The target was the antitoxin Xre/MbcA/ParS toxin-binding domain-containing protein from *Aeromonas*.

Target sequence: MGAHLWIVAGVAPGIIHRLAELMNTDSGLICRLAGISRSTVARKLRIEAPLSISQGTRVYGVVQALDAVLSLHEHDTTRAISWLSRPAWGLGGIAPAEVLTTQMGVLAVVDLVGRIRHGVCV

Starting nanobody, numbered sequentially along the chain: QVQLVESGGGLVQAGGSLRLSCAASGRTSSIYSMGWFRQAPGKERESVAAIATLVDSTHYADSVKGRFTISRDNSKNTVYLQMNSLKPEDTAVYYCAASSRLVVDSEEDFKYWGQGTQVTVSS

Predicted complex (target, then binder):
């Protein structure tokens, strides 16, 4: 509960670049995961404005999904990104990366990771 | 693998100050949160303070708010706990802990632990 409240309130747009560095990937991917345009992030960085509440909420959802996927792949960022980009049976053939713009999609991905990690098929 | 080494513990009079340090070594590139926990004799270990580097956020136990400050040296993989206005009830073994989780909610999220450093506050 605490971490969610912090991320939503006044999230700095620089988090997009920090996540890209963390995942050893480009910021365009992080933008696509969060449903925030690259131009919006660039503008907000220039004017030193925070992300909107809805944008911050989506970034937090991406952070939750990345956390789960990194844990699944022993923090191998290449494998985590690859897993996010491939169609998943547990998502009806949709890639996890395509559903992270919504809370339902984030929950579905986190749940899928939990099932894989603990071997729960039922 | 990540190793954590605490330092800075010792004996101090009530009202005094101490600064604890925790140096992380090994595979530290995947460490995204660090924190301090403490355990007094006969009590369960409790969280004291934590810092997450992703969103530059800090968390403090209510009992230490306003007195303790957690900070990080970005260049050295080191976290500090500045403890001011110390009280006898702050007496405990203080543990540094680290997490590879991007989101931390509880002690279970911290997989790496130091050996602890004793802090004793005399009245």
């Amino acid at each position: 509960m605490g971490a969610h409240l912090w991320i939503v309130a006044g999230v700095a747009p620089g988090i997009i670049h920090r996540l890209a560095e963390l995942m050893n990937t480009d910021s365009g991917l992080i933008c696509r995961l969060a449903g925030i345009s690259r131009s919006t992030v660039a503008r907000k960085l220039r004017i030193e404005a925070p992300l909107s509440i809805s944008q911050g909420t989506r970034v937090y959802g991406v952070v939750q999904a990345l956390d789960a996927v990194l844990s699944l792949h022993e923090h191998d960022t290449t494998r985590a990104i690859s897993w996010l980009s491939r169609p998943a049976w547990g998502l009806g053939g949709i890639a996890p990366a395509e559903v992270l713009t919504t809370q339902m999609g984030v929950l579905a991905v986190v749940d899928l990771v939990g099932r894989i990690r603990h071997g729960v098929c039922v | 693998q990540v190793q954590l080494v605490e330092s800075g513990g010792g004996l101090v009079q009530a009202g005094g100050s101490l600064r604890l340090s925790c140096a992380a070594s090994g595979r530290t590139s995947s460490i995204y949160s660090m924190g301090w926990f403490r355990q007094a004799p006969g009590k369960e270990r409790e969280s004291v303070a934590a810092i997450a580097t992703l969103v530059d956020s800090t968390h403090y136990a209510d009992s230490v708010k306003g007195r303790f400050t957690i900070s990080r040296d970005n260049s050295k993989n080191t976290v500090y706990l500045q403890m001011n206005s110390l009280k006898p009830e702050d007496t405990a073994v203080y543990y540094c802990a680290a997490s590879s989780r991007l989101v931390v909610d509880s002690e279970e999220d911290f997989k790496y632990w130091g050996q602890g450093t004793q802090v004793t506050v005399s009245s």

All structures and changes in binding described here were predicted by a computational model, not measured.

## Variant 1: V55D

V55, in the nanobody's CDR2, only grazed the target's I15 and R18. With aspartate there, the ranking was essentially unchanged, and the starting design remained the running best. D55 hydrogen-bonded to the target's W6, but the nanobody's R72 now lay near the target's R18, and repulsion between them may have offset the gain.

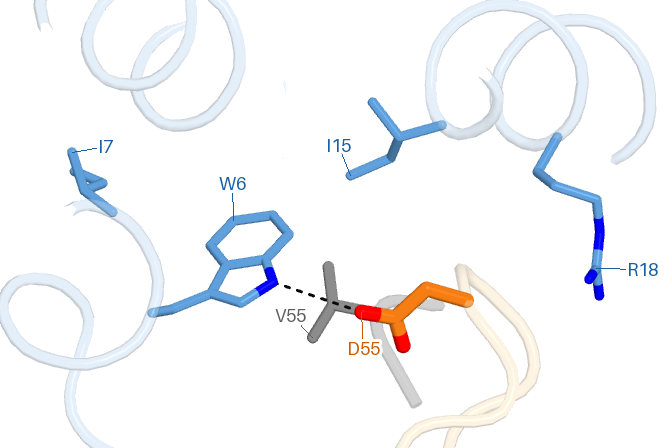
V55D beside target W6, I7, I15 and R18, with the old side chain gray, the new one orange and target residues blue. Only one of the repeated predictions is pictured each time, with dashes for its possible hydrogen bonds; the text follows the consensus of the predictions, so the two can differ.

## Variant 2: D56R and L102V

D56 in CDR2 made marginal contact with the target's R18. L102 in CDR3 packed against target V63, L66, D67 and L70, and its backbone hydrogen-bonded to D67. The double substitution ranked lower and was dropped. Neither new residue could be placed reliably. A positive charge near R18 or a shorter side chain at 102 could have been responsible.

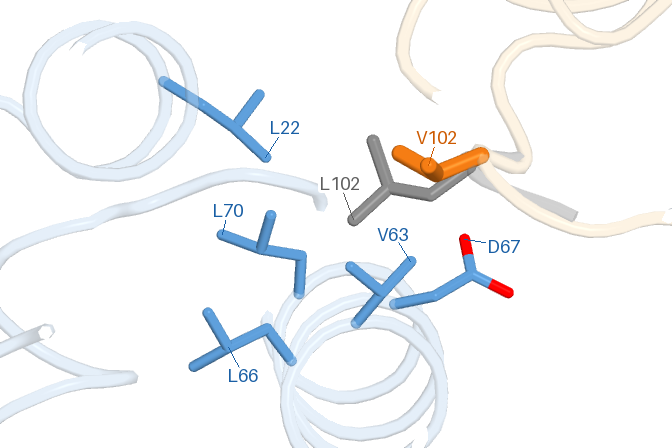
L102V with target L22, V63, L66, D67 and L70.

## Variant 3: S100K

S100 in CDR3 both packed against and hydrogen-bonded to the target's H75. The lysine variant was about as likely to bind, by the model, and was not kept. K100 retained the packing without the hydrogen bond, apparently an even trade. The nanobody's R72 again approached the target's R18.

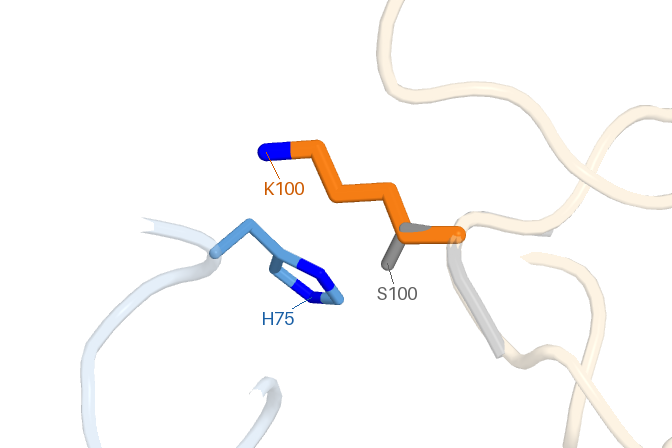
S100K beside target H75.

## Variant 4: T53R

T53 in CDR2 scarcely reached the target's R18. Arginine at this position ranked far higher, and the variant became the running best. R53 packed against the target's L22, while Y32 in CDR1 gained contact with target L70. Arginine's long aliphatic stem can cover a leucine while leaving its charge exposed to water, so the added reach probably helped.

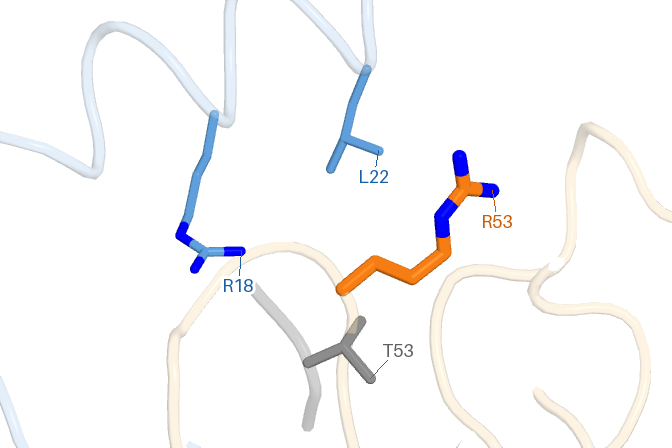
T53R with target R18 and L22.

## Variant 5: S30L

S30 in CDR1 rested against the target's H75. Replacing it with leucine made the nanobody less likely to bind, by the model, so serine stayed. L30 touched the same histidine and gained no other partner. A bulky nonpolar group may have been poorly suited to this polar target loop.

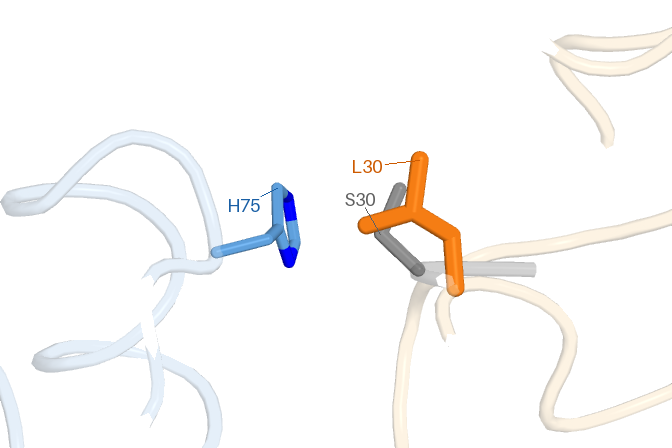
S30L beside target H75.

## Variant 6: F110V

F110 in CDR3 had no persistent contact with the target. The valine variant ranked far lower and was discarded. V110 also lacked a stable partner, so the contacts did not explain the loss. The aromatic ring may have supported the shape of CDR3 from within the nanobody.

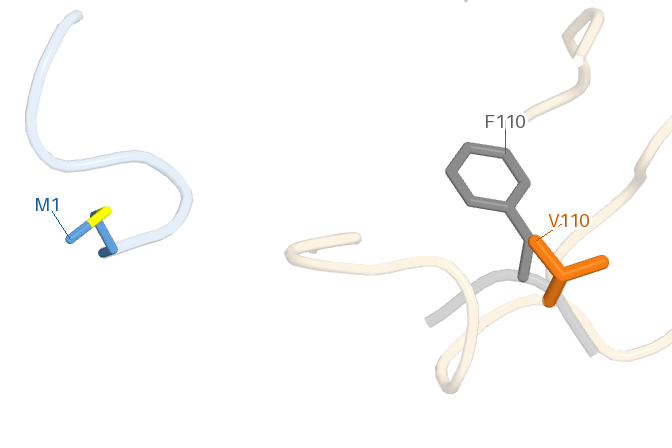
F110V, shown with target M1.

## Variant 7: S100R

The nanobody's S100 still had its hydrogen bond and packing with the target's H75. Substituting arginine raised the ranking, and R100 joined R53 in the running best. It packed on H75 without the hydrogen bond, and the binding pose shifted. The nanobody's H59 gained contact with target H4, while S30 lost H75 and Y32 lost L70. Since lysine had made no difference in an earlier background, arginine's flat guanidinium group or the new pose seemed a likelier cause than charge alone.

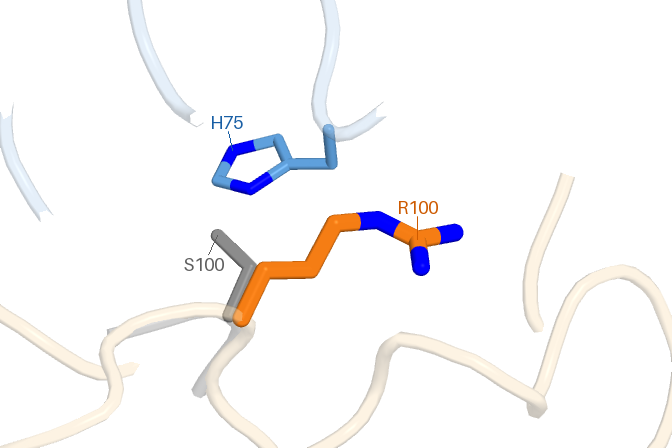
S100R beside target H75.

## Variant 8: R101K and V103I

In CDR3, R101 packed against the target's D67 and formed a salt bridge with it, while V103 touched target W6. By the model, the double variant was more likely to bind, and both substitutions were carried forward. K101 kept the packing but not the salt bridge. I103 contacted W6, Y60, V63 and Q64, and its backbone hydrogen-bonded to D67. Fuller coverage of this largely nonpolar surface was a plausible explanation, although neither substitution was tested alone.

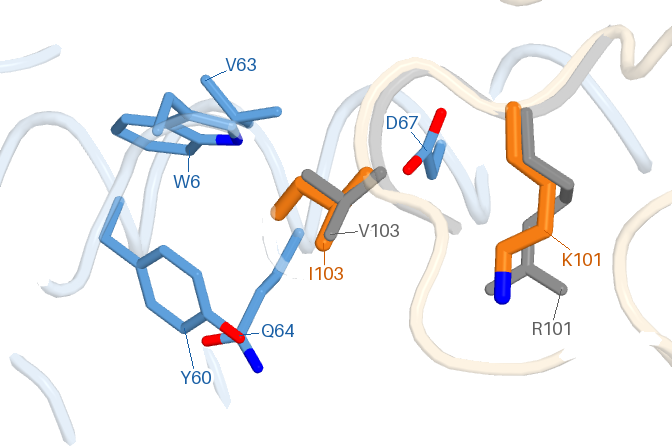
V103I and R101K with target W6, Y60, V63, Q64 and D67.

## Variant 9: R53G and I103T

The nanobody's R53 lay against target L22, and I103 spanned target W6, Y60, V63 and Q64, with a backbone hydrogen bond to D67. This pair ranked far below the running best and was rejected. G53 made a backbone hydrogen bond to the target's R18 but had no side chain to cover L22. The smaller, polar T103 only brushed the target, and the nanobody's L102 lost contact with target M23. Reduced packing at either site, or both, probably accounted for the drop.

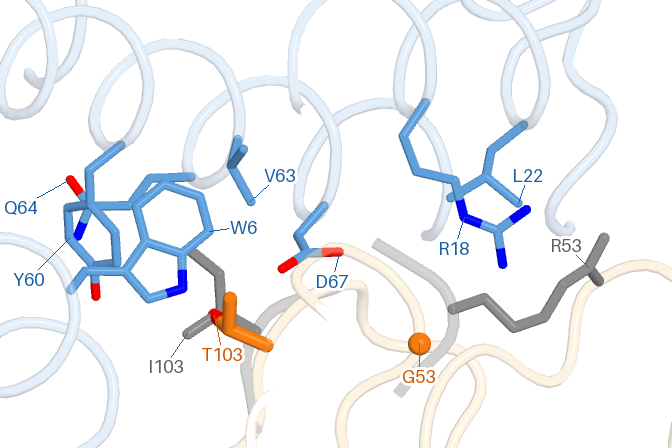
I103T and R53G with target W6, R18, L22, Y60, V63, Q64 and D67.

## Variant 10: R53I

R53, which packed on the target's L22, was changed to isoleucine alone. The variant ranked lower, and arginine was retained. I53 still touched L22, and the backbone of the nanobody's L54 gained a hydrogen bond to target R18. However, D56 lost its salt bridge with R18, and I103 lost target W6. Contact with L22 thus seemed insufficient, and the short, branched side chain may have disturbed the surrounding fit.

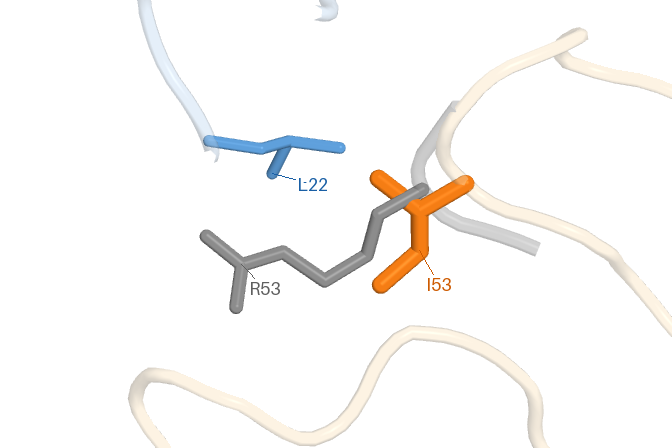
R53I beside target L22.

## Variant 11: F110W

F110, which made no lasting target contact, was enlarged to tryptophan. The model found binding about equally likely, and phenylalanine was kept. W110 formed no steady contact either, and the nanobody's L54 lost its packing on target R18. Tolerance of tryptophan but not valine was consistent with a structural need for a large or aromatic residue.

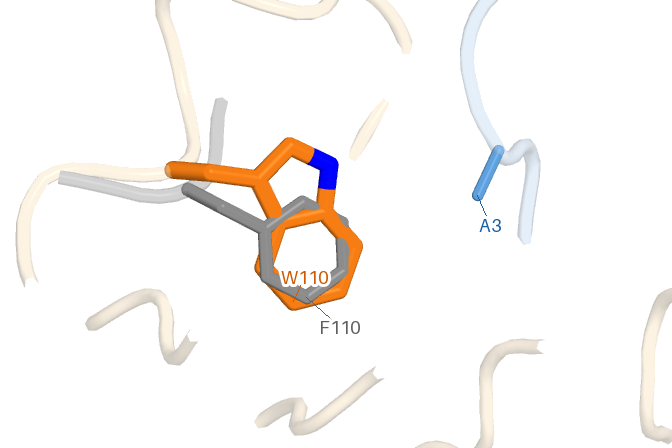
F110W, shown with target A3.

## Variant 12: V55D

In the running best, the nanobody's V55 now packed against the target's W6. Aspartate again left the ranking about level and was not adopted. D55 hydrogen-bonded to W6 in a shifted pose, in which R53 gained a backbone hydrogen bond to target R18 and I103 lost W6. The polar gains may have roughly balanced the lost packing.

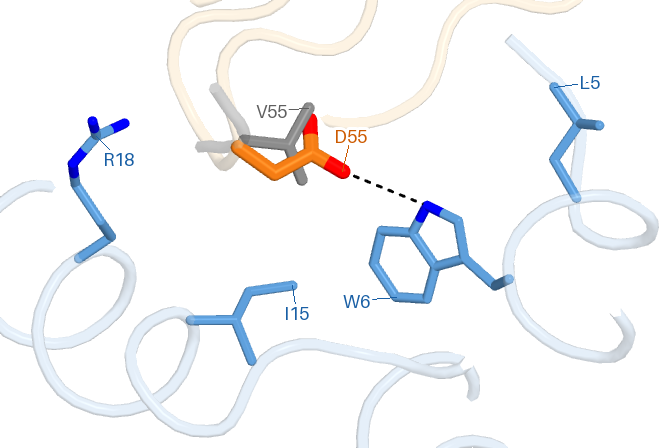
V55D with target L5, W6, I15 and R18.

## Variant 13: R53M and D56Y

In CDR2, R53 covered the target's L22 and D56 formed a salt bridge with target R18. With both replaced, the nanobody was much less likely to bind, by the model, and the running best stood. M53 left L22 and only skimmed R18, while Y56 packed on R18 but could not pair with its charge. The nanobody's K101 also lost target D67. New contacts from A50 to target M1 and from V55 to target I15 apparently did not compensate, though the two substitutions' effects could not be separated.

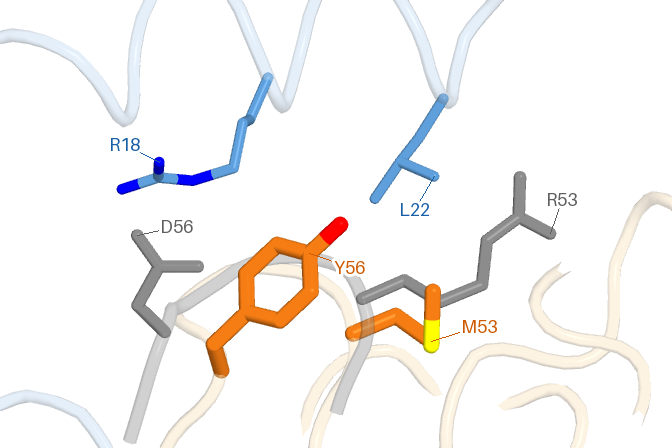
R53M and D56Y with target R18 and L22.

## Variant 14: L102V

The nanobody's L102 now packed against target L19, M23, V63 and D67, with a backbone hydrogen bond to D67. Valine alone lowered the ranking sharply and was not kept. The model gave no dependable placement for V102. Shorter and branched nearer the backbone, valine probably could not reach into the hydrophobic patch on the target's helices. This substitution could also have sufficed to explain the loss in variant 2.

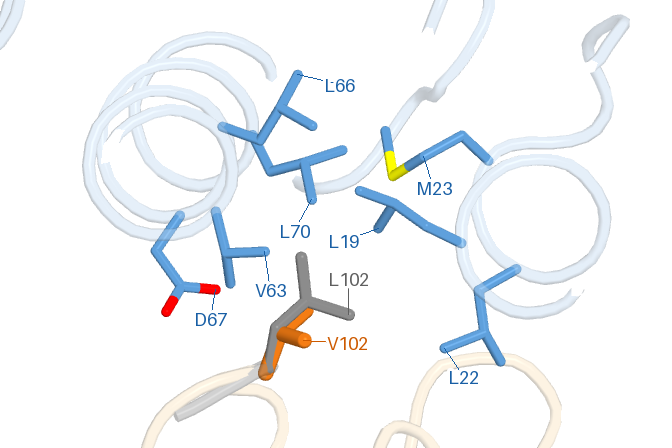
L102V with target L19, L22, M23, V63, L66, D67 and L70.

## Variant 15: R53N and L54V

The nanobody's R53 touched target L22, and its neighbour L54 nestled among target W6, I15, R18, L19, L22 and V63. The variant ranked much lower, and neither substitution was retained. N53 exchanged L22 packing for a backbone hydrogen bond to R18, and V54 reached only W6, I15 and L19. Elsewhere, L102 lost target L19 and M23, and R27 in CDR1 lost its hydrogen bond to the backbone of target H75. Shortening two adjacent side chains probably loosened the interface as a whole.

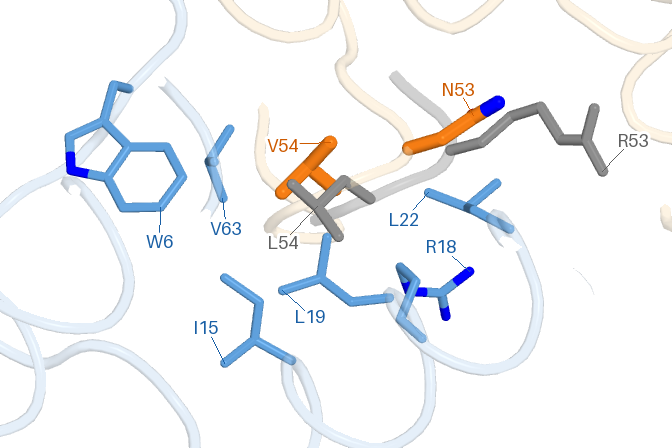
L54V and R53N with target W6, I15, R18, L19, L22 and V63.

## Variant 16: R100S and D105N

In CDR3, R100 packed on the target's H75, while D105 packed on and hydrogen-bonded to target H4. The model rated this variant less likely to bind, so it was set aside. S100 regained its hydrogen bond to H75, and N105 left H4 to bond with the backbone of target A3. The nanobody's S30 and H59 gained contacts with target H75 and M1, respectively. Undoing the favorable S100R substitution could have explained the decline, leaving the effect of D105N uncertain.

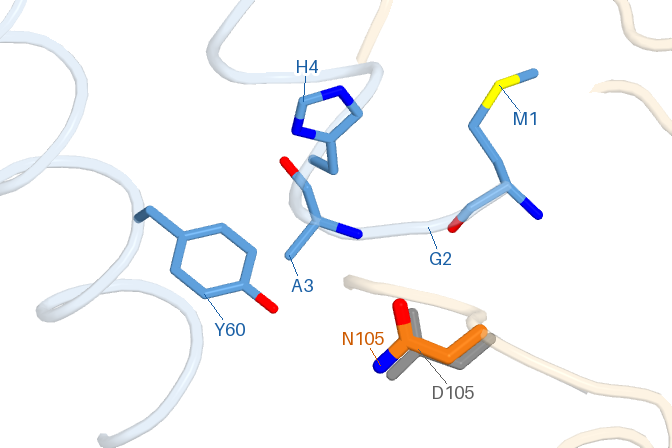
D105N with target M1, G2, A3, H4 and Y60.

## Final design and target preferences

The best design overall was variant 8, which carried T53R, S100R, R101K and V103I. It ranked far higher than the starting nanobody, and its interface was predicted with confidence.

Final sequence: QVQLVESGGGLVQAGGSLRLSCAASGRTSSIYSMGWFRQAPGKERESVAAIARLVDSTHYADSVKGRFTISRDNSKNTVYLQMNSLKPEDTAVYYCAASRKLIVDSEEDFKYWGQGTQVTVSS

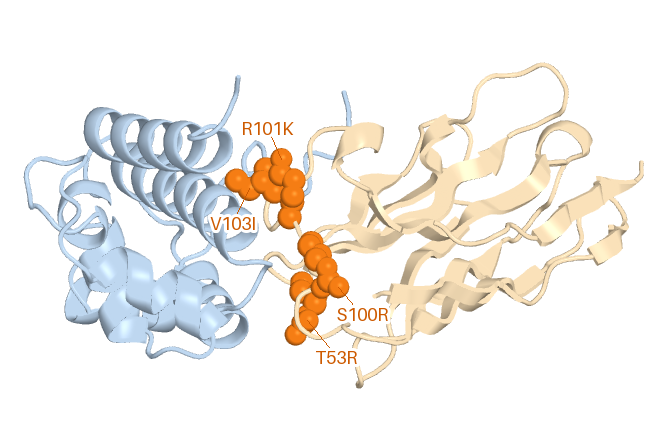
The final complex, with the target pale blue, the nanobody pale orange and side chains that differ from the start as orange spheres.

The predictions favored a hydrophobic center in which the nanobody's L54, L102 and I103 covered target W6, I15, L19, L22, M23, Y60 and V63. The backbones of residues 102 and 103 hydrogen-bonded to target D67, whereas a salt bridge from position 101 appeared dispensable. Around this center, arginine was preferred at 53, against target L22, and at 100, against target H75. D56 supplied a negative charge for target R18, and D105 a hydrogen bond to target H4, although neither was tested alone. Position 55 accepted valine or aspartate.

The predictions argued against shortening the central side chains, most directly at 102, since 54 and 103 were shortened only alongside other substitutions. They also disfavored every replacement tried for R53, leucine at 30, and valine at 110, where an aromatic residue seemed to matter despite making no steady contact with the target.